# Shaping a nanobody against a DUF4440 protein

The target is a DUF4440 domain-containing protein from Gammaproteobacteria. Its binding site spans a helix, the loop leading into it and neighbouring strands.

Target sequence: MCALLLFYLLFVSGCAHEDAEVALRRQVQASIAALAEHDHSAFMDTVADDFVGPQGMDHHGASQMARLYLLRFRQIRLIAGPLDVAMADQRARVSFTAMLTGGQSGWLPDQAQAYRVDSSWRLVGEDWHMIALDWQPVAR

Starting nanobody: QVQLVESGGGLVQPRGSLRLSCAASGFLSSSFPVSWYRQAPGKEREMVSTIWGKNGRANYSDSVKGRFTISRDNAKNTVYLHMNSLKPEDTAVYYCNAGVLQFGPWGQGTQVTVSS

Co-folded model of the target and the binder:
Amino acid sequence: MCALLLFYLLFVSGCAHEDAEVALRRQVQASIAALAEHDHSAFMDTVADDFVGPQGMDHHGASQMARLYLLRFRQIRLIAGPLDVAMADQRARVSFTAMLTGGQSGWLPDQAQAYRVDSSWRLVGEDWHMIALDWQPVAR
Amino acid sequence: QVQLVESGGGLVQPRGSLRLSCAASGFLSSSFPVSWYRQAPGKEREMVSTIWGKNGRANYSDSVKGRFTISRDNAKNTVYLHMNSLKPEDTAVYYCNAGVLQFGPWGQGTQVTVSS
Repeated sequence: MCALLLFYLLFVSGCAHEDAEVALRRQVQASIAALAEHDHSAFMDTVADDFVGPQGMDHHGASQMARLYLLRFRQIRLIAGPLDVAMADQRARVSFTAMLTGGQSGWLPDQAQAYRVDSSWRLVGEDWHMIALDWQPVAR
Repeated sequence: QVQLVESGGGLVQPRGSLRLSCAASGFLSSSFPVSWYRQAPGKEREMVSTIWGKNGRANYSDSVKGRFTISRDNAKNTVYLHMNSLKPEDTAVYYCNAGVLQFGPWGQGTQVTVSS
């Protein structure tokens, strides 16, 4: 009785833990997918309350921008290149190049635009939250 | 679709003032942020100011802080950039766009020239 319970607890404990970088890479891909699938709440769930973005964007501003983006860009194709991940304790920086196409409808012109994306993340418990985001056009 | 039309540019003397207008049609409402950008010859387009949603919170680049004021008139569906204490380095084509993204289409912009 006691031996089986002890073995079960050790087995469950050893199998449940996920590597922090693997979890971060999964969360980044999920956040990109949420934008592509027009899931505002799924995207915003990953944004920290103390988030800082471009042009003085805060958490509320990130919500407004995500909503504007999803309302105005009906066909969004986002292709992210390889993620550059730098881990530091309970923090991480994730950078990548993204190709963004706005489709043939809406006010966004039909063009491929590459961006260099930089983000900062914080681990709280087992969950990663985005605390900063910036981007700049690459091709001119 | 929304169309953004910039106006109000011109030639002005140093320390002069101008008011730029960004008139929008379509779905651009008071809950969406609007940004002004500028591009001088041979330079990259840079952010000047952003006005955020319903509370009218505004942000400014360091180069214009204290001299420029962004405002929104929801009844006219128009965002303004009030430019004071103009300097020759403020000479550029000024553009407005929804949000803080650098997505097009960009309008023709409005030329601001501050004499040296």

Residues are numbered sequentially along each chain, not by an antibody scheme. The structures and binding changes described here are computational predictions, not observations.

At the start, the binder's Trp52 lies against target Gln55, Gly56, Met57, Gly61 and Met65. In CDR1, Phe32 and Pro33 rest on the target's helix, while in CDR3, Val100 and Leu101 meet target Met65 and Trp135.

## Across the CDR loops

What happens when the starting design takes W52I and G104M together? Predicted binding is greatly reduced, and the mutant cannot be placed reliably on the target. Isoleucine lacks Trp52's broad ring and cannot replace its hydrogen bond to the target's Gln55 backbone. Methionine adds bulk where Gly104 grazes target Trp107 and Gln111. Either swap could be responsible.

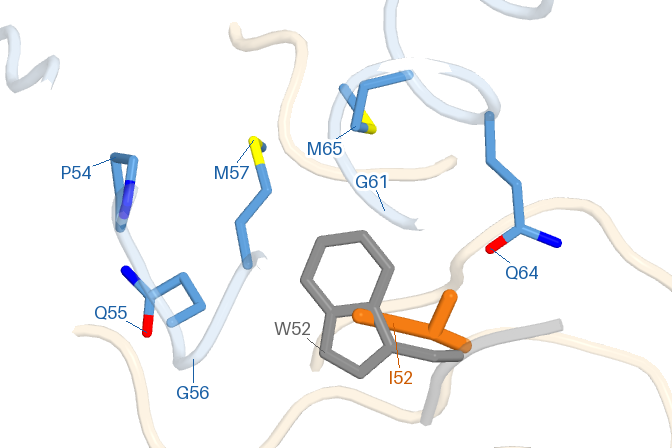
W52I overlaid on the earlier pose near target Gln55 and Met65, with the old side chain gray, the new one orange and target residues blue. Each close-up shows one of several predicted models, with close polar atoms joined by dashes; the text goes by what most predictions agree on, which may be fewer bonds.

How about N59T with G99Y? This pair sharply reduces predicted binding and leaves no dependable pose. The binder's Asn59 rests against target Gln55, and its Gly99 skims target Met65 and Leu68. A tyrosine ring may not fit there, though this mutant cannot separate the swaps.

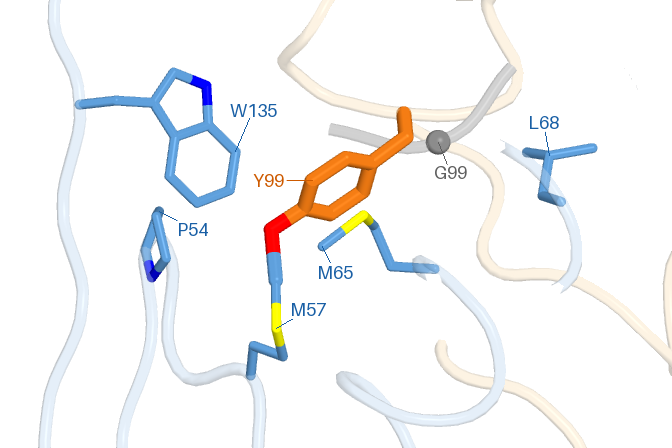
G99Y beside target Met65, Leu68 and Trp135.

Does L28D, in CDR1, make a difference? Predicted binding is improved, and this becomes the running best. Neither leucine nor aspartate holds a lasting target contact, so the effect appears indirect. The binder's Ser35 and Thr50 gain hydrogen bonds to target Gln55, while its Trp52 loses packing there. A backbone hydrogen bond to target Gln64 passes from binder Ser31 to Gly53.

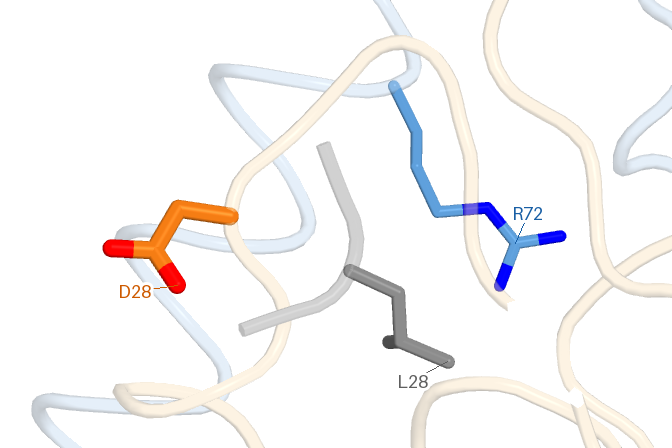
L28D with target Arg72.

What do F27Y, R57K and G99V do to this design? They greatly reduce predicted binding, and the pose becomes uncertain. Beforehand, binder Phe27 touches target Trp107, and binder Arg57 forms a salt bridge with target Asp58 and a hydrogen bond to the Gly56 backbone. Those two swaps are chemically mild, whereas valine at 99 puts a branched side chain beside the target's helix. Crowding is plausible but unproven.

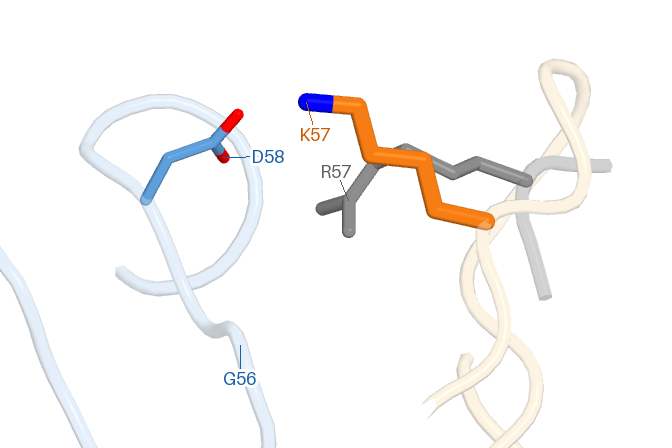
R57K near target Gly56 and Asp58.

## CDR3 and its surroundings

What does G104M do alone? Predicted binding is again greatly reduced, with no settled placement. The binder's Gly104 only brushes target Arg72, Trp107, Leu108 and Pro109, but light contact need not mean spare room. The loop may depend on glycine's small size or unusual backbone angles. This swap could also account for the first mutant's result.

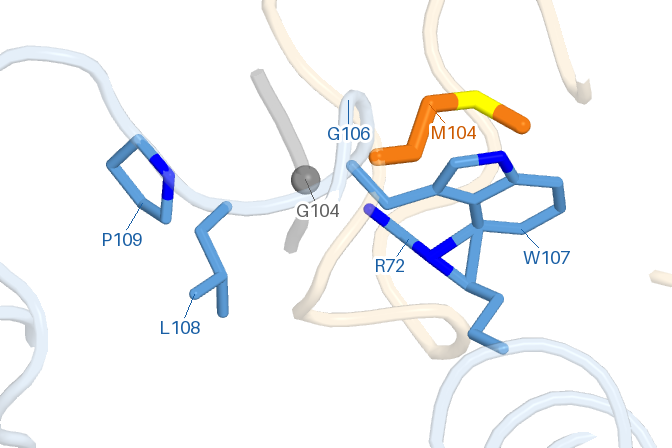
G104M overlaid on the earlier pose, near target Arg72 and Trp107.

Does G104Y with P105N fare differently? No, predicted binding is strongly reduced and no reliable complex emerges. The binder's Pro105 had lain against target Gly106, Trp107 and Leu108. Replacing both glycine and proline probably changes how the loop turns.

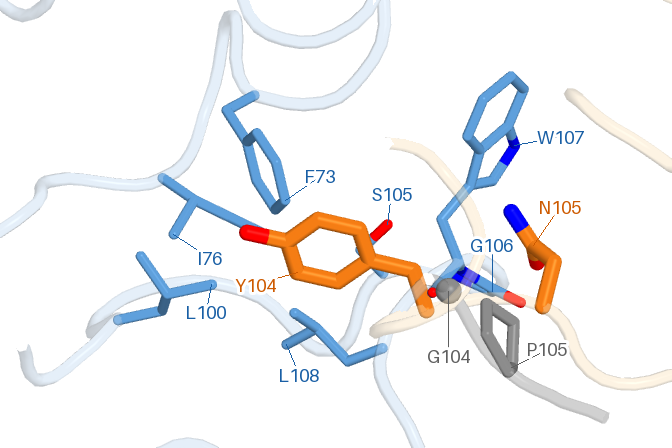
G104Y and P105N overlaid on the earlier pose, near target Gly106, Trp107 and Leu108.

And Q102W, a little earlier in the loop? It too greatly reduces predicted binding. The binder's glutamine sits against target Pro137, while the tryptophan mutant has no trustworthy pose. Aromatic rings often stack well on proline, but this one may be too large for the space.

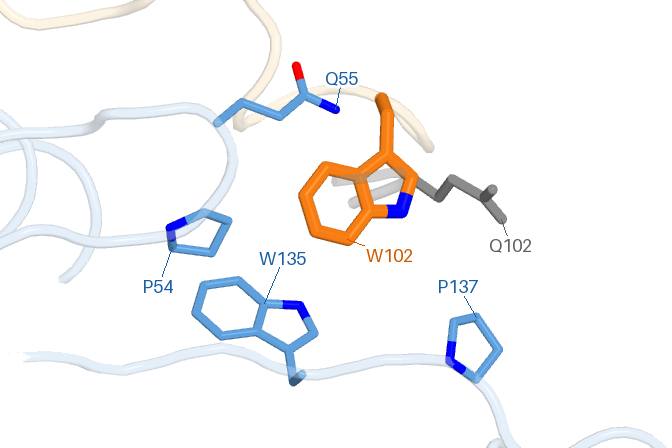
Q102W near target Trp135 and Pro137.

## CDR2 and the neighbouring loops

What follows from R57Y alone? Predicted binding is sharply reduced, and the binder's position is left unclear. Tyrosine cannot keep arginine's salt bridge to target Asp58, and its rigid ring may sit poorly beside target Gly56. Either charge or shape could matter.

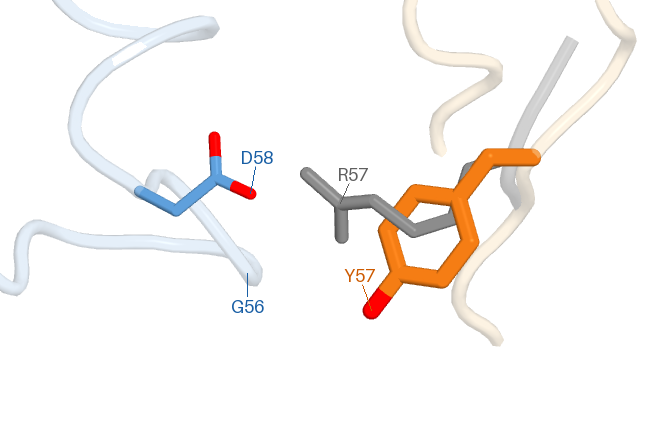
R57Y overlaid on the earlier pose, beside target Gly56 and Asp58.

What if the swap is R57S, joined by S31N and L101M? Predicted binding is improved, and all three enter the running best. The binder's Ser57 loses both of arginine's contacts, so the salt bridge is dispensable here, and tyrosine's problem may have been shape. Its Asn31, like the serine before, only grazes target Gln64.

The binder's Leu101 had touched target Pro54 and Trp135, with a backbone hydrogen bond to Gln55. The more flexible methionine directs both packing and backbone bonding to Trp135. Meanwhile, the backbone of binder Lys54 gains hydrogen bonds to target His60 and Gln64. No single swap can claim the gain.

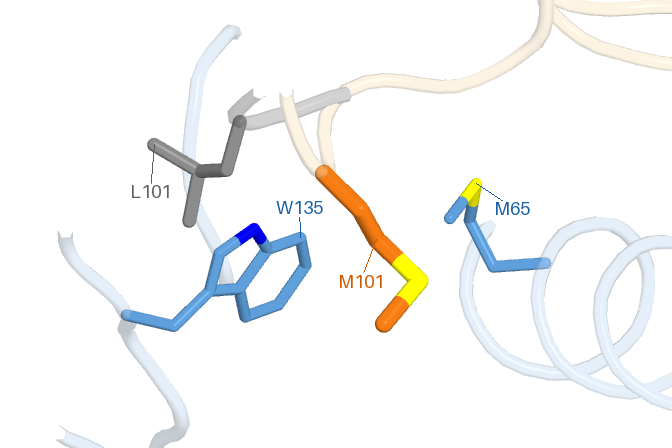
L101M near target Met65 and Trp135, with the old binder overlaid on the new pose.

How does CDR2 take W52R with G53A? Predicted binding is greatly reduced, with no convincing pose. Arginine puts a charge where Trp52 covers target Gly56, Met57, Gly61 and Met65, a patch suited to a flat, largely nonpolar ring. Alanine may also disturb the backbone hydrogen bond from binder Gly53 to target Gln64.

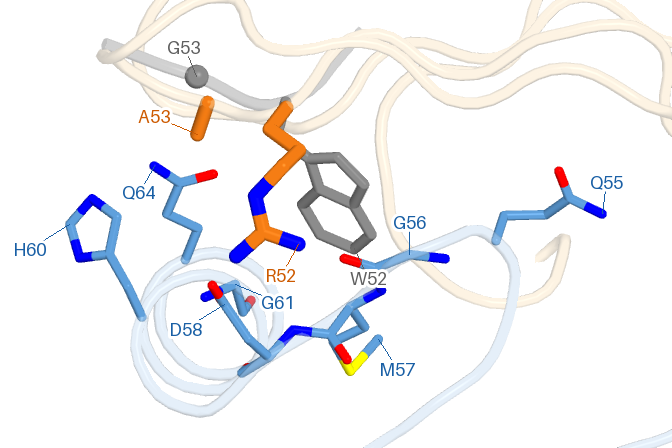
W52R and G53A overlaid on the earlier pose, near target Met57, Gly61 and Gln64.

## Along the target's helix

What comes of P33G with K54D? Predicted binding is reduced. The binder's Gly33 trades proline's packing against target Met65 for a backbone hydrogen bond to Gln64. Its Asp54 touches and hydrogen-bonds to target His60, replacing the earlier backbone bonds to His60 and Gln64, and its Trp52 slips off target Gly56. The new polar contacts apparently do not repay these losses.

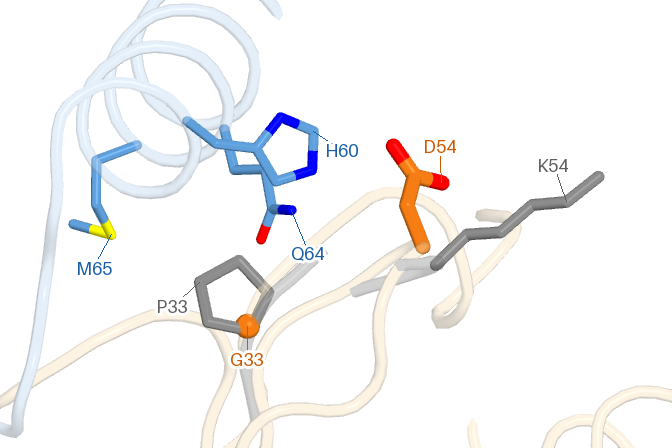
K54D and P33G with target His60, Gln64 and Met65.

Where do P33L, V100T and P105L lead? To greatly reduced predicted binding, in a different pose. The original residues meet target Gln55, Met65, Gly106, Trp107 and Trp135, whereas their replacements lie along target Ile79 to Pro82. Threonine brings a hydroxyl into a largely nonpolar contact, and losing two prolines may loosen the loops, but these effects cannot be separated.

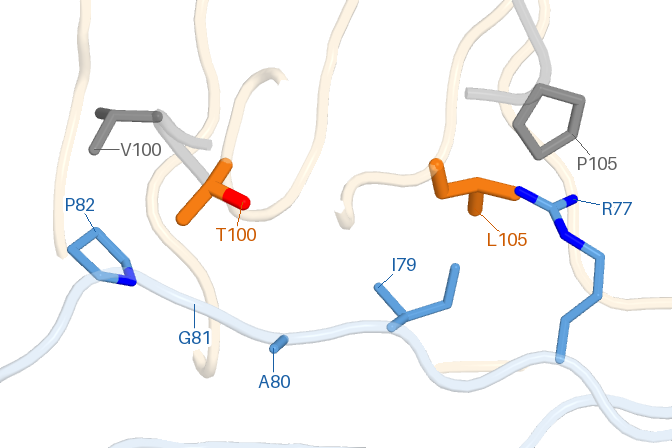
V100T and P105L near target Ile79, Ala80 and Pro82, with the old binder overlaid on the new pose.

What about K54E with N97E? Predicted binding is greatly improved, and both swaps join the running best. In place of lysine's backbone bonds, binder Glu54 makes a hydrogen bond to target His60 and a salt bridge with Arg67. Glutamate is longer than aspartate, which may explain why Asp54 made no such bridge.

The binder's Glu97 has no lasting contact, where asparagine had brushed target Arg72. Elsewhere, its Trp52 regains packing against target Gln55, and its Met101 adds packing and a backbone hydrogen bond to target Tyr115. The contacts point toward Glu54, although neither swap is tested alone.

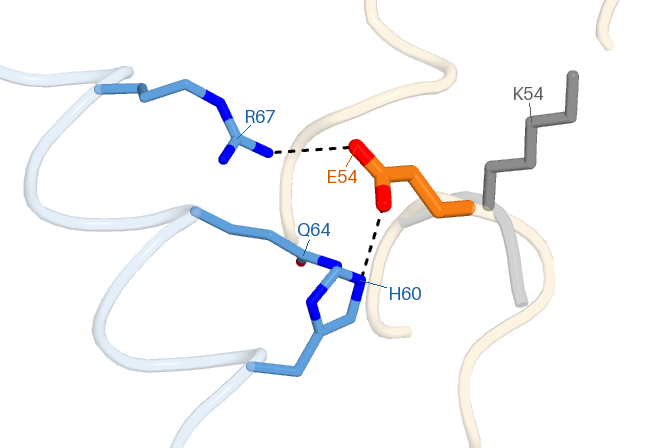
K54E with target His60, Gln64 and Arg67.

How does G99Y behave by itself in this background? Predicted binding is severely reduced, and no secure pose is found. The binder's glycine still skims target Met65 and Leu68. Every mutant with tyrosine or valine here fares badly, suggesting little room between CDR3 and the helix.

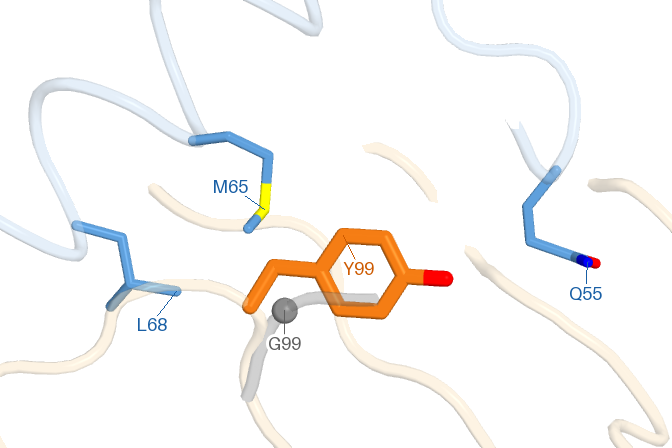
G99Y overlaid on the earlier pose, near target Met65 and Leu68.

## The strand face and CDR1

What is the effect of P33S, V100I and F103R? Together they greatly reduce predicted binding and leave the pose unresolved. The binder's Pro33 and Val100 both touch target Met65, and its Phe103 lies against target Leu100, Gln111 and Gln113. Adding polarity, bulk and charge at these nonpolar positions could spoil the fit in several ways.

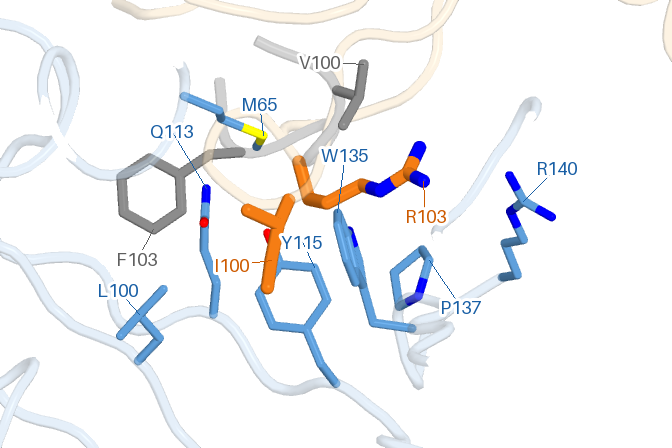
F103R and V100I near target Met65, Leu100, Gln113 and Trp135.

And the opposite charge, F103E, paired with N59H? Predicted binding is greatly reduced here too. The binder's Glu103 gives up phenylalanine's strand contacts for a salt bridge with target Arg72, while its His59 keeps target Gln55 and adds Gly56. Binder Thr50 and Ala98 gain hydrogen bonds, but Glu54 loses its links to target His60 and Arg67. A new salt bridge may thus come at the cost of better contacts.

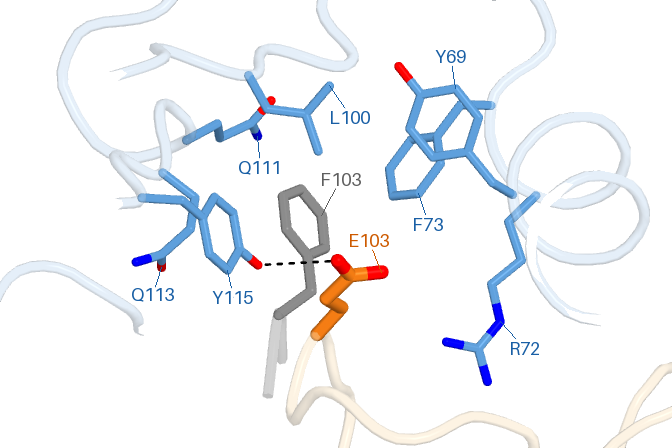
F103E with target Arg72, Leu100, Gln111 and Gln113.

Does N31D matter? Predicted binding is essentially unchanged, so the running best keeps Asn31. Both side chains only brush target Gln64 and Arg67. The added negative charge forms no salt bridge, despite the nearby arginine.

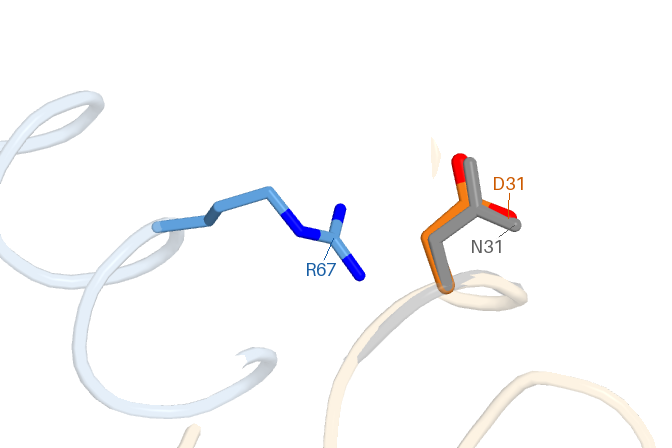
N31D near target Arg67.

How do P33M, F103L and G104S fare? Predicted binding is strongly reduced, without a reliable pose. Methionine lacks proline's rigidity against target Met65, leucine offers target Leu100 less surface than phenylalanine, and serine replaces a glycine that already appears sensitive. Any of them could contribute.

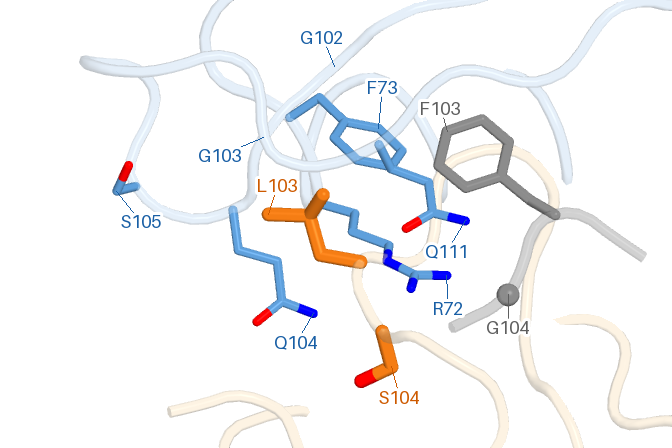
F103L and G104S overlaid on the earlier pose, near target Arg72, Phe73 and Gln111.

## The whole interface

The overall best design carries L28D, S31N, K54E, R57S, N97E and L101M. Its predicted binding is greatly improved over the start, and its interface is modelled with confidence.

Final nanobody: QVQLVESGGGLVQPRGSLRLSCAASGFDSSNFPVSWYRQAPGKEREMVSTIWGENGSANYSDSVKGRFTISRDNAKNTVYLHMNSLKPEDTAVYYCEAGVMQFGPWGQGTQVTVSS

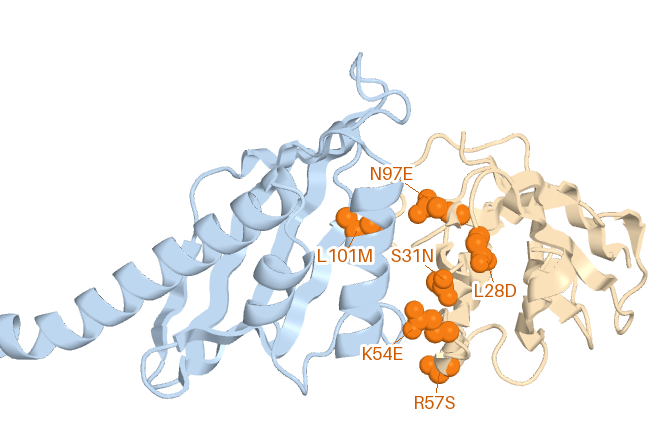
The final complex, with the target pale blue, the binder pale orange and side chains that differ from the start as orange spheres.

So what does this target want? The predictions favor a nonpolar core around target Met65, supplied by the binder's rigid Pro33, aromatic Trp52, compact Val100 and flexible Met101, the last also reaching target Tyr115 and Trp135. Aromatic rings flank this core, with binder Phe32 on target Leu68 and Leu71, and binder Phe103 on the strands. At the polar edge, they favor a long acidic side chain at binder position 54, facing target His60 and Arg67, and accept a small serine at binder position 57. Much of this rests on contacts and combined swaps.

Single swaps give the clearest warnings: the predictions favor keeping glycine at binder positions 99 and 104, and avoiding tyrosine at 57 and tryptophan at 102. The combined mutants also argue against trading the packing at binder positions 33 and 103 for new polar bonds.